# Changing a nanobody against a Bacteroidales pyrophosphokinase

The target is 2-amino-4-hydroxy-6-hydroxymethyldihydropteridine pyrophosphokinase from Bacteroidales.

Target sequence: MAKVYLSLGSNLGDRENYLACARDFIKSRIGSIVKESSVYESEPWGFEAESNFLNQVLKVETSLSPAAIMLEISYIESKLGRERTGKGYSSRTIDIDVLFYDHLILYTPELIVPHKQLHKRNFIIEPLKEIAPDFIHPLFSITVTEIAVTCHDESKVWRYEPVNA

Starting nanobody, numbered sequentially along the chain: QVQLVESGGGLVQAGGSLRLSCAASGSIAGANNVGWYRQAPGKQREVVATSPIGGITLYADSVKGRFTISRDNDKNTVDLQMNNLKPEDTADYYCRAGFGRGGPNVDYYWGQGTQVTVSS

Folding the sequences together gives this model.
Amino acid sequence: MAKVYLSLGSNLGDRENYLACARDFIKSRIGSIVKESSVYESEPWGFEAESNFLNQVLKVETSLSPAAIMLEISYIESKLGRERTGKGYSSRTIDIDVLFYDHLILYTPELIVPHKQLHKRNFIIEPLKEIAPDFIHPLFSITVTEIAVTCHDESKVWRYEPVNA
Amino acid sequence: QVQLVESGGGLVQAGGSLRLSCAASGSIAGANNVGWYRQAPGKQREVVATSPIGGITLYADSVKGRFTISRDNDKNTVDLQMNNLKPEDTADYYCRAGFGRGGPNVDYYWGQGTQVTVSS
Repeated sequence: MAKVYLSLGSNLGDRENYLACARDFIKSRIGSIVKESSVYESEPWGFEAESNFLNQVLKVETSLSPAAIMLEISYIESKLGRERTGKGYSSRTIDIDVLFYDHLILYTPELIVPHKQLHKRNFIIEPLKEIAPDFIHPLFSITVTEIAVTCHDESKVWRYEPVNA
Repeated sequence: QVQLVESGGGLVQAGGSLRLSCAASGSIAGANNVGWYRQAPGKQREVVATSPIGGITLYADSVKGRFTISRDNDKNTVDLQMNNLKPEDTADYYCRAGFGRGGPNVDYYWGQGTQVTVSS
């Protein structure tokens, strides 16, 4: 079984529900979710949106190969597809990115791991640090915690509190 | 096994510069990561600058734009050029080299440290 870290994001429609549906699809099609970060909220990066992003990182145990995971991600994103609200093409019902696949370094057209942006984005690093602070980045040979210290993302990220909590 | 020895520390006035050097007893060409860390009195050791494989350099936000890490594989040294020094840069500075063995394992080697004091 391989250990994979997935980043989930949503900024369109019922964001909490899209994250929940994505977790259900991941459980049925990819593998067991062994850890979940809190859900985090962040301001949209590099484009206009009416809603902030909700982000979450999952640790998943899977028997799937990297290529097979990418096929399942494409299927899940298609099933939860973009709902058109007239807000533009940059808003997403759901985005699923692979952050790590074990400690592999892969550079293929289908998948690049470790994820190229994880050390540059607070919306990735903060939830990842919550569930994997001591995980060693296979290219950088430093921990997620050490990477977080070097992250210069100016975007604000905070734990999401549901309205009826 | 690699031994690391830091040099270049000392007393400097605010706004001044220092260059720290870390000499290795073995080759650092194969190190997956080399870096400088610091520990101020009463605080935990923190990353200052690190240079993983691939020509990437990473800096703590507090030193970005002021400090530059460089590696010289021919001389087996890792240097830290520190410019526009501030009193809050006062600390013991440690060199570290990391050698990956595959998977989750990295062997880290630390120097003994060199003291930097920045007076106002």

All structures and shifts in binding come from a computer model's assessment of each variant's interface, not from measurement.

## The rim and the segment from target F140 to E146

What does G103->E in the binder's CDR3 do? Predicted affinity decreases sharply. The glycine only grazes target H103, and with glutamate the binder cannot be placed reliably. The loop may need glycine's flexibility or small size, though such a light contact cannot settle the matter.

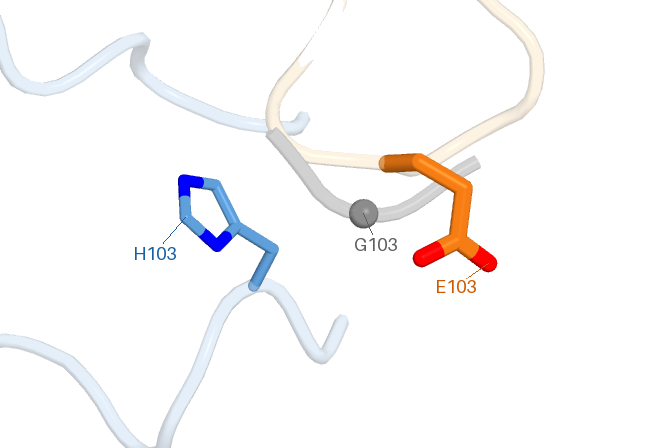
G103->E beside target H103, with the old residue in gray, the new one in orange and the target in blue. Here and below, any dashes link polar atoms that lie close in one sampled model; the text counts only contacts that most of the models share.

How does the starting design take N33->Q in CDR1? The variant underperforms badly in silico. Binder N33 hydrogen bonds to the backbone of target F140, whereas the glutamine variant has no dependable pose. Glutamine offers the same amide one carbon farther out, which may be too far in these surroundings.

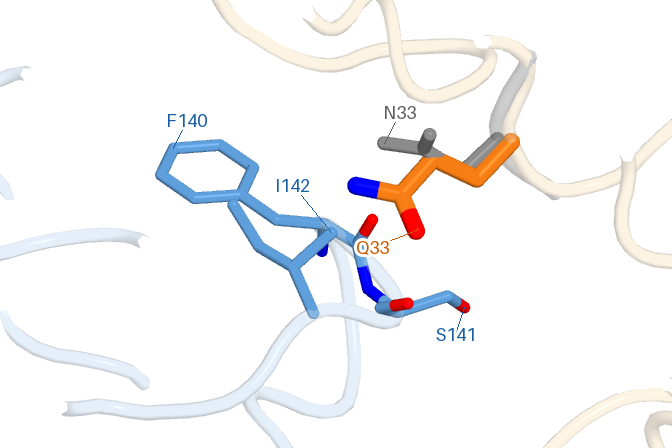
N33->Q overlaid on the earlier design's pose, with target F140, S141 and I142.

What follows from R96->Q at the base of CDR3? It is predicted to destabilize the complex greatly. Binder R96 forms a salt bridge with target E146. Glutamine is shorter and neutral, and no convincing complex emerges, suggesting that the charge pair anchors the interface.

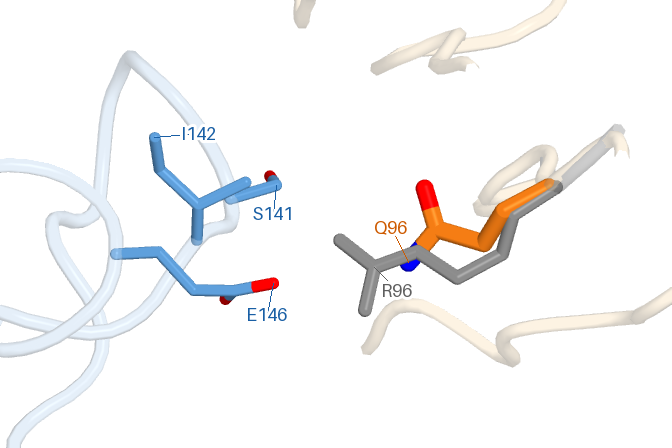
R96->Q superimposed on the earlier pose, near target S141, I142 and E146.

What if I53->R and T57->L in CDR2 come together with Y108->R in CDR3? The set is predicted to weaken binding severely. In the starting binder, I53 brushes target L139, T57 has no consistent partner, and Y108 hydrogen bonds to the backbone of target S141. The variant's placement is uncertain. Arginines may suit these uncharged sites poorly, but this variant cannot separate the changes.

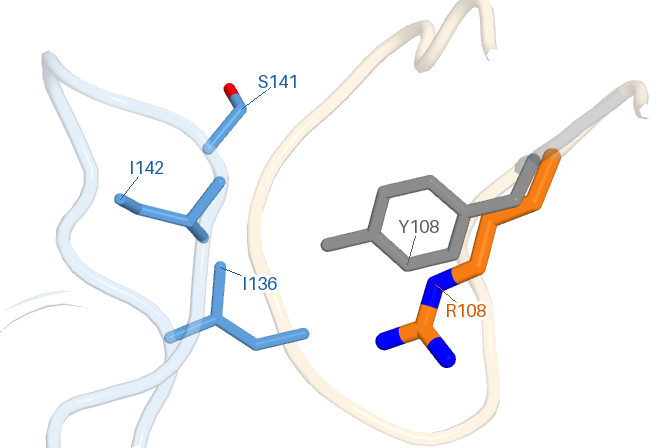
Y108->R laid onto the earlier pose, with target I136, S141 and I142.

How does a nonpolar change in CDR1, N33->L, fare? Predicted affinity decreases steeply. Leucine is close to asparagine in size, but its side chain cannot hydrogen bond to the backbone of target F140. No reliable pose results, so the starting design seems to depend on that bond.

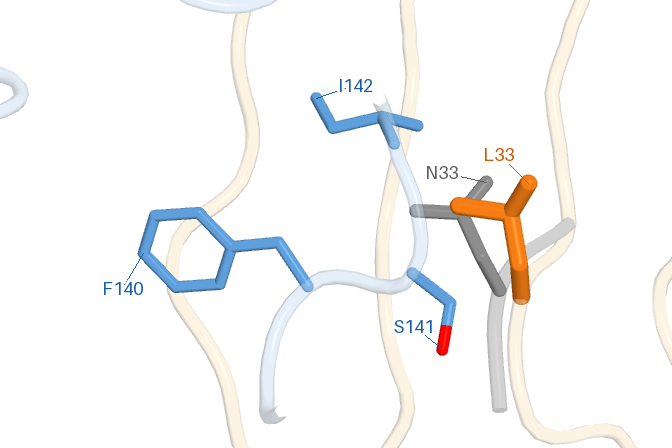
N33->L on the earlier pose, beside target F140, S141 and I142.

What does T57->L in CDR2 do alone? It outperforms the starting design in silico and becomes the running best. Neither side chain holds a lasting contact with the target, yet binder N33 now packs against target I142, and binder I53 against target L139. The benefit is probably indirect, perhaps through how CDR2 sits. It also points to one or both arginines as the trouble in the earlier combination.

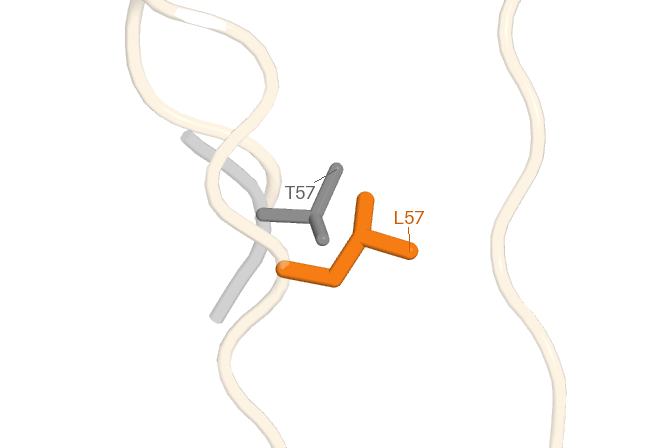
T57->L, with no target residue near enough to be drawn.

With L57 carried forward, what is the effect of P104->T in CDR3? It is predicted to weaken binding. Both proline and threonine rest against target H103, so the contacts do not explain the loss. Proline's ring restricts the backbone and may help hold the loop in shape.

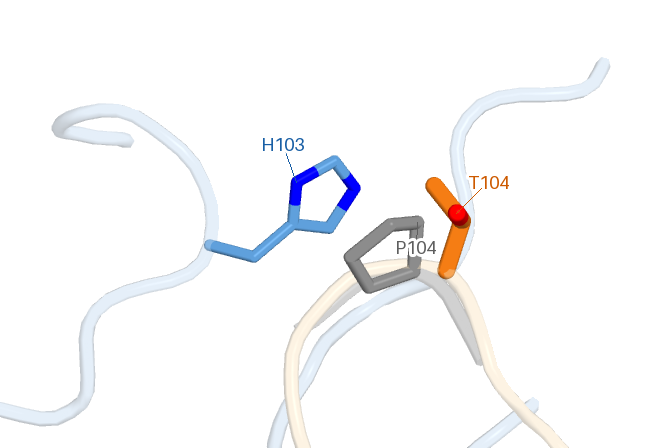
P104->T next to target H103.

How does N33->Q behave in a binder that has L57? It underperforms the running best by a wide margin in silico. Here binder N33 both bonds to the backbone of target F140 and leans on target I142, while glutamine again leaves the pose unresolved. L57 is evidently not enough to accommodate the longer amide.

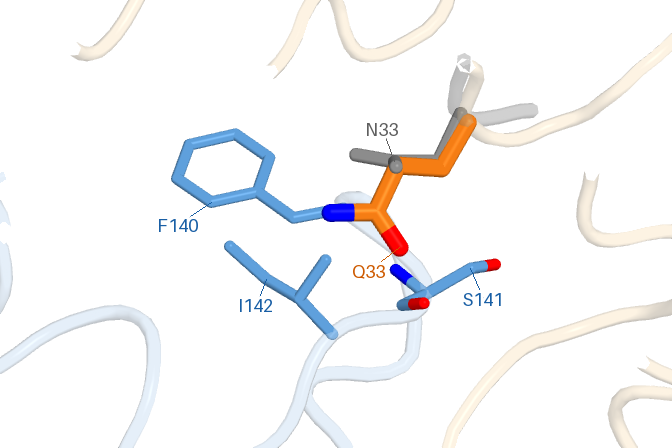
N33->Q overlaid on the earlier pose, among target F140, S141 and I142.

What about an aromatic residue in CDR3, through R96->W? The change is predicted to destabilize the complex severely. Tryptophan is large but cannot replace the salt bridge to target E146, and the binder finds no trustworthy position. Together with the glutamine result, this suggests that the site needs positive charge, for which neither polarity nor bulk substitutes.

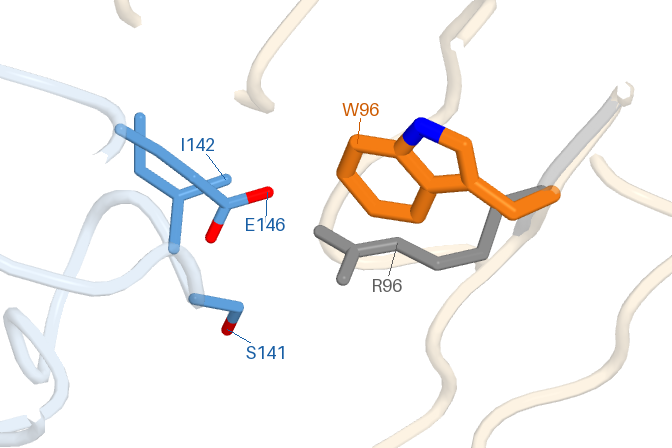
R96->W set on the earlier pose, with target S141, I142 and E146.

## The surface around target F140, I142 and T150

How do P52->M and L58->T in CDR2 combine with Y108->H in CDR3? Predicted affinity decreases greatly. In the running best, P52 lies against target F140, L58 against target T150, and Y108 bonds to the backbone of target S141. The variant gives no credible pose to compare. It frees the backbone at one site and shrinks the side chains at the others, and any of these could be responsible.

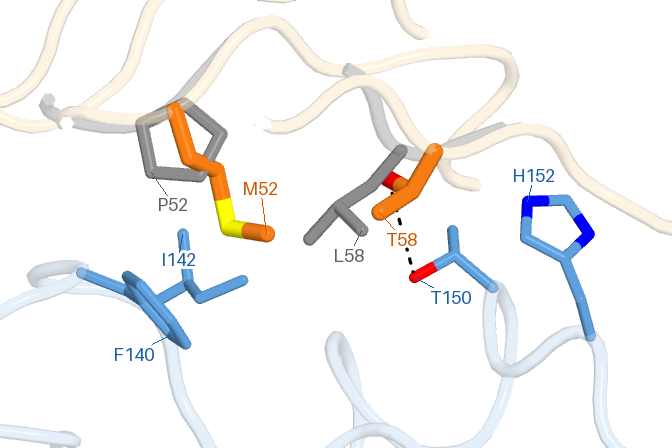
L58->T and P52->M, with target F140, I142, T150 and H152.

What comes of N33->H in CDR1 with L58->N and Y59->T in CDR2? They are predicted to weaken binding drastically. Beforehand, binder N33 engages target F140 and I142, binder L58 meets target T150, and the backbone of binder Y59 hydrogen bonds to target H152. Afterward, the arrangement is unclear. A bulkier ring at binder position 33 or less nonpolar surface in CDR2 could each be costly, but neither is isolated.

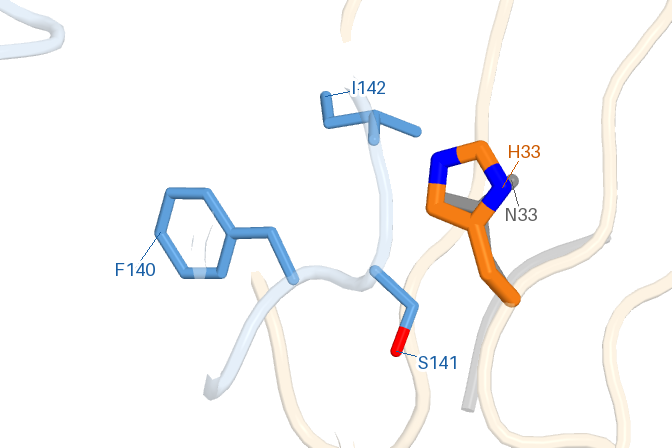
N33->H superimposed on the earlier pose, near target F140, S141 and I142.

What happens when N33->Q in CDR1 accompanies G54->F in CDR2 and G100->P in CDR3? The combination is predicted to stabilize the complex, and all three changes enter the running best. Binder Q33 gives up the hydrogen bond to target F140 and packs against target S141 and I142, while binder N32 gains a hydrogen bond to the backbone of target L139. Binder F54 has no persistent contact here, and binder P100, like the glycine before it, only skims target S141.

Replacing glycines may stiffen the loops in a shape that suits glutamine, with the new bond compensating for the old. No single change can take the credit, but a change that is costly alone can clearly belong to a favorable set.

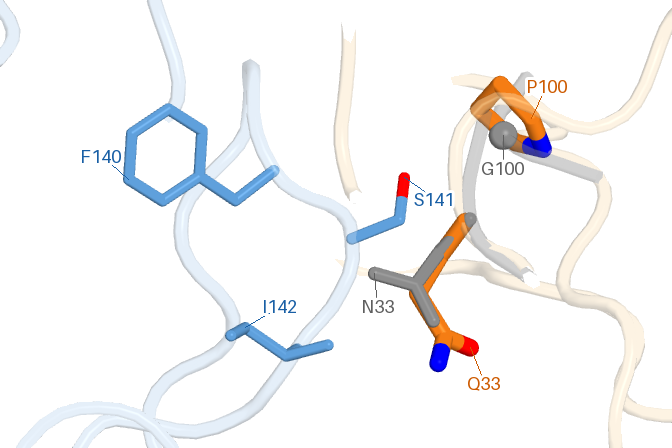
N33->Q and G100->P, with target F140, S141 and I142.

On this background, what does P52->L in CDR2 do? It is predicted to strengthen binding and is carried forward. Proline touches target F140, whereas leucine reaches both F140 and I142. Covering more of this hydrophobic patch apparently outweighs the packing lost between binder Q33 and target S141, and between binder V47 and target V149.

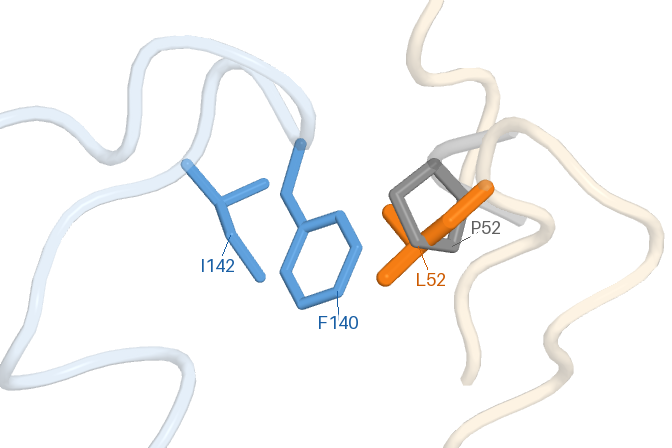
P52->L beside target F140 and I142.

Does moving the side chain's branch point, with L52->I, matter? Predicted affinity is essentially unchanged, and the running best keeps leucine. Isoleucine covers the same target residues, F140 and I142, so either branched hydrophobic shape seems to fit. Binder Q33 and V47 regain their packing with target S141 and V149, respectively, without an evident benefit.

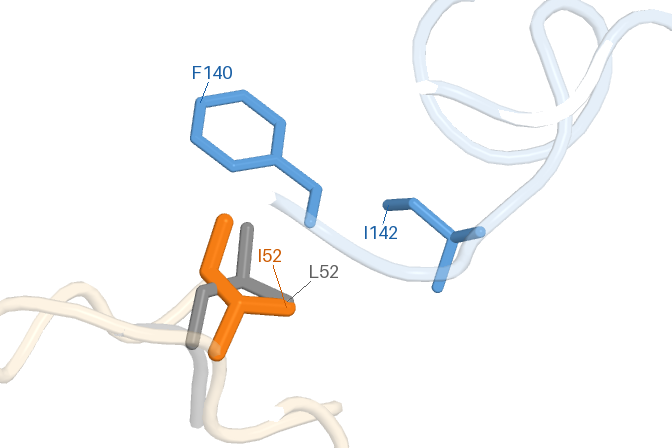
L52->I against target F140 and I142.

## CDR3 and the loop around target S141

What is the result of Y108->L in CDR3? The variant underperforms in silico. In the running best, Y108 both hydrogen bonds to the backbone of target S141 and packs against that residue. Leucine keeps no regular contact with the target, probably because it is shorter and has no hydroxyl.

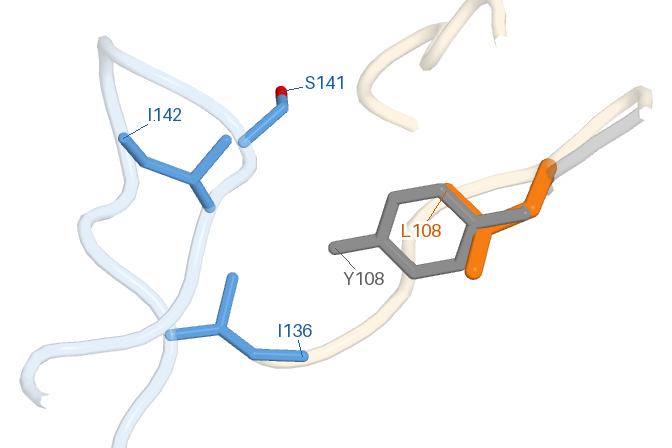
Y108->L near target I136, S141 and I142.

How do L52->I and F54->L in CDR2 fare alongside Y108->M? They are predicted to destabilize the complex heavily. Binder I52 holds target F140 but not I142. Binder F54, which lies against target L139 in the running best, gives way to a leucine with no stable partner, and binder M108 merely brushes target I136 and S141, without the hydrogen bond. Binder I53 also loses target F140, and binder V106 loses target I136. Since L52->I alone is neutral, removing the aromatic rings is the likelier cause, though the changes may interact.

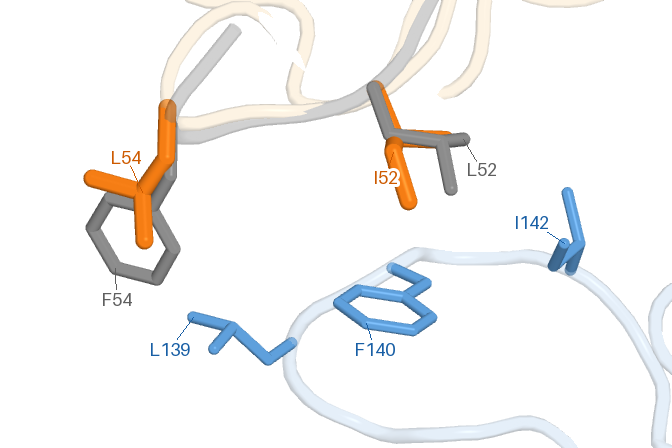
L52->I and F54->L, with target L139, F140 and I142.

What if Q33->N restores the original CDR1 residue while CDR3 takes G98->V and Y108->E? Predicted affinity decreases sharply. Some contacts are new: binder N33 bonds to the backbone of target S141 while still meeting target I142, binder V98 presses on target S141 where glycine hardly reached, and binder N32 also bonds to that serine. However, binder E108 loses tyrosine's hold on the target, and binder L52, I53 and V106 part from target I142, F140 and I136, respectively. Added polar contacts seem a poor trade for lost packing, although the blame cannot be assigned to one change.

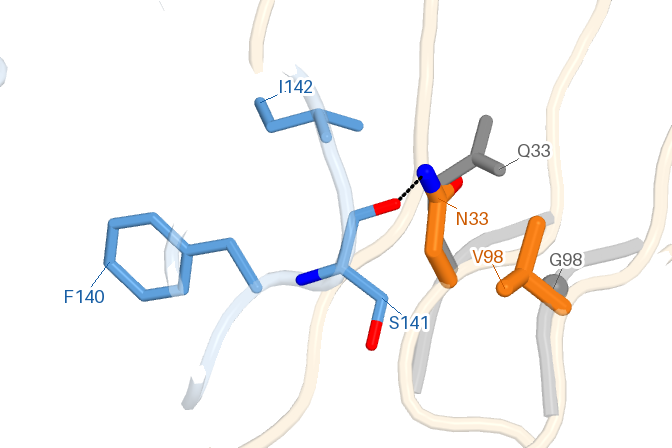
Q33->N and G98->V, with target F140, S141 and I142.

How does a larger ring, Y108->W, compare with the running best? It is predicted to weaken binding. Tryptophan still hydrogen bonds to the backbone of target S141, but its packing moves from that serine to target I136, and binder V47 regains target V149. These contacts do not readily explain the decline; tyrosine may simply fit with better geometry.

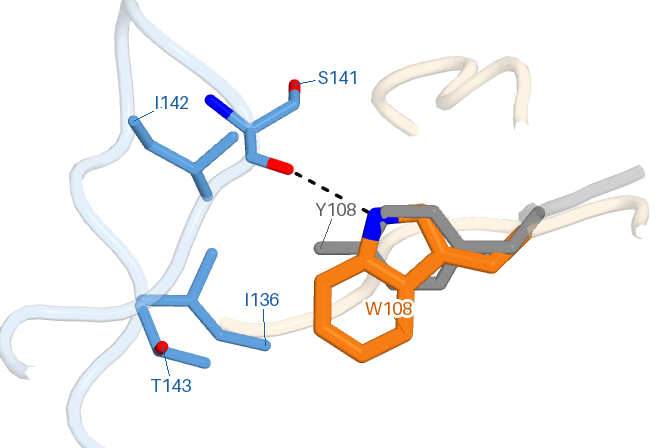
Y108->W among target I136, S141, I142 and T143.

## The whole interface

The best design overall carries N33->Q, P52->L, G54->F, T57->L and G100->P. It far outperforms the starting nanobody in silico, and its interface is predicted with confidence.

Its sequence: QVQLVESGGGLVQAGGSLRLSCAASGSIAGANQVGWYRQAPGKQREVVATSLIFGILLYADSVKGRFTISRDNDKNTVDLQMNNLKPEDTADYYCRAGFPRGGPNVDYYWGQGTQVTVSS

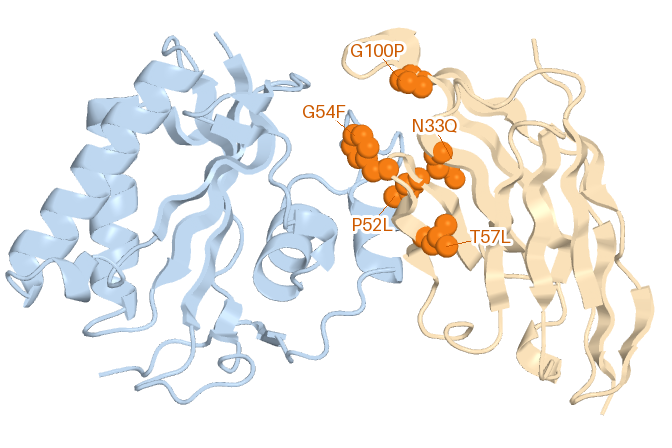
The whole final complex, with the target in pale blue, the binder in pale orange and the side chains that differ from the start as orange spheres.

The predictions favor a binder that covers target L139, F140 and I142 with hydrophobic CDR2 side chains: leucine or isoleucine at position 52, supported by I53, F54 and I56. Binder L57 appears to help indirectly. At binder position 33, asparagine is preferred in the original loops, while glutamine is favored only in the company of F54 and P100, where binder N32 bonds to the backbone of target L139.

Around this patch, the predictions favor a positively charged R96 opposite target E146, tyrosine at binder position 108 to bond to and pack against target S141, and binder G103 and P104 beside target H103. The modelled interface also pairs binder Y37 with target E146, binder V47 and L58 with target T150, and binder Y59, D61 and K64 with target H152, though none of these is tested alone.

The changes to avoid, by these predictions, are neutralizing binder R96, replacing Y108, putting glutamate at 103 or threonine at 104, and changing N33 to glutamine or leucine without support from the neighboring loops.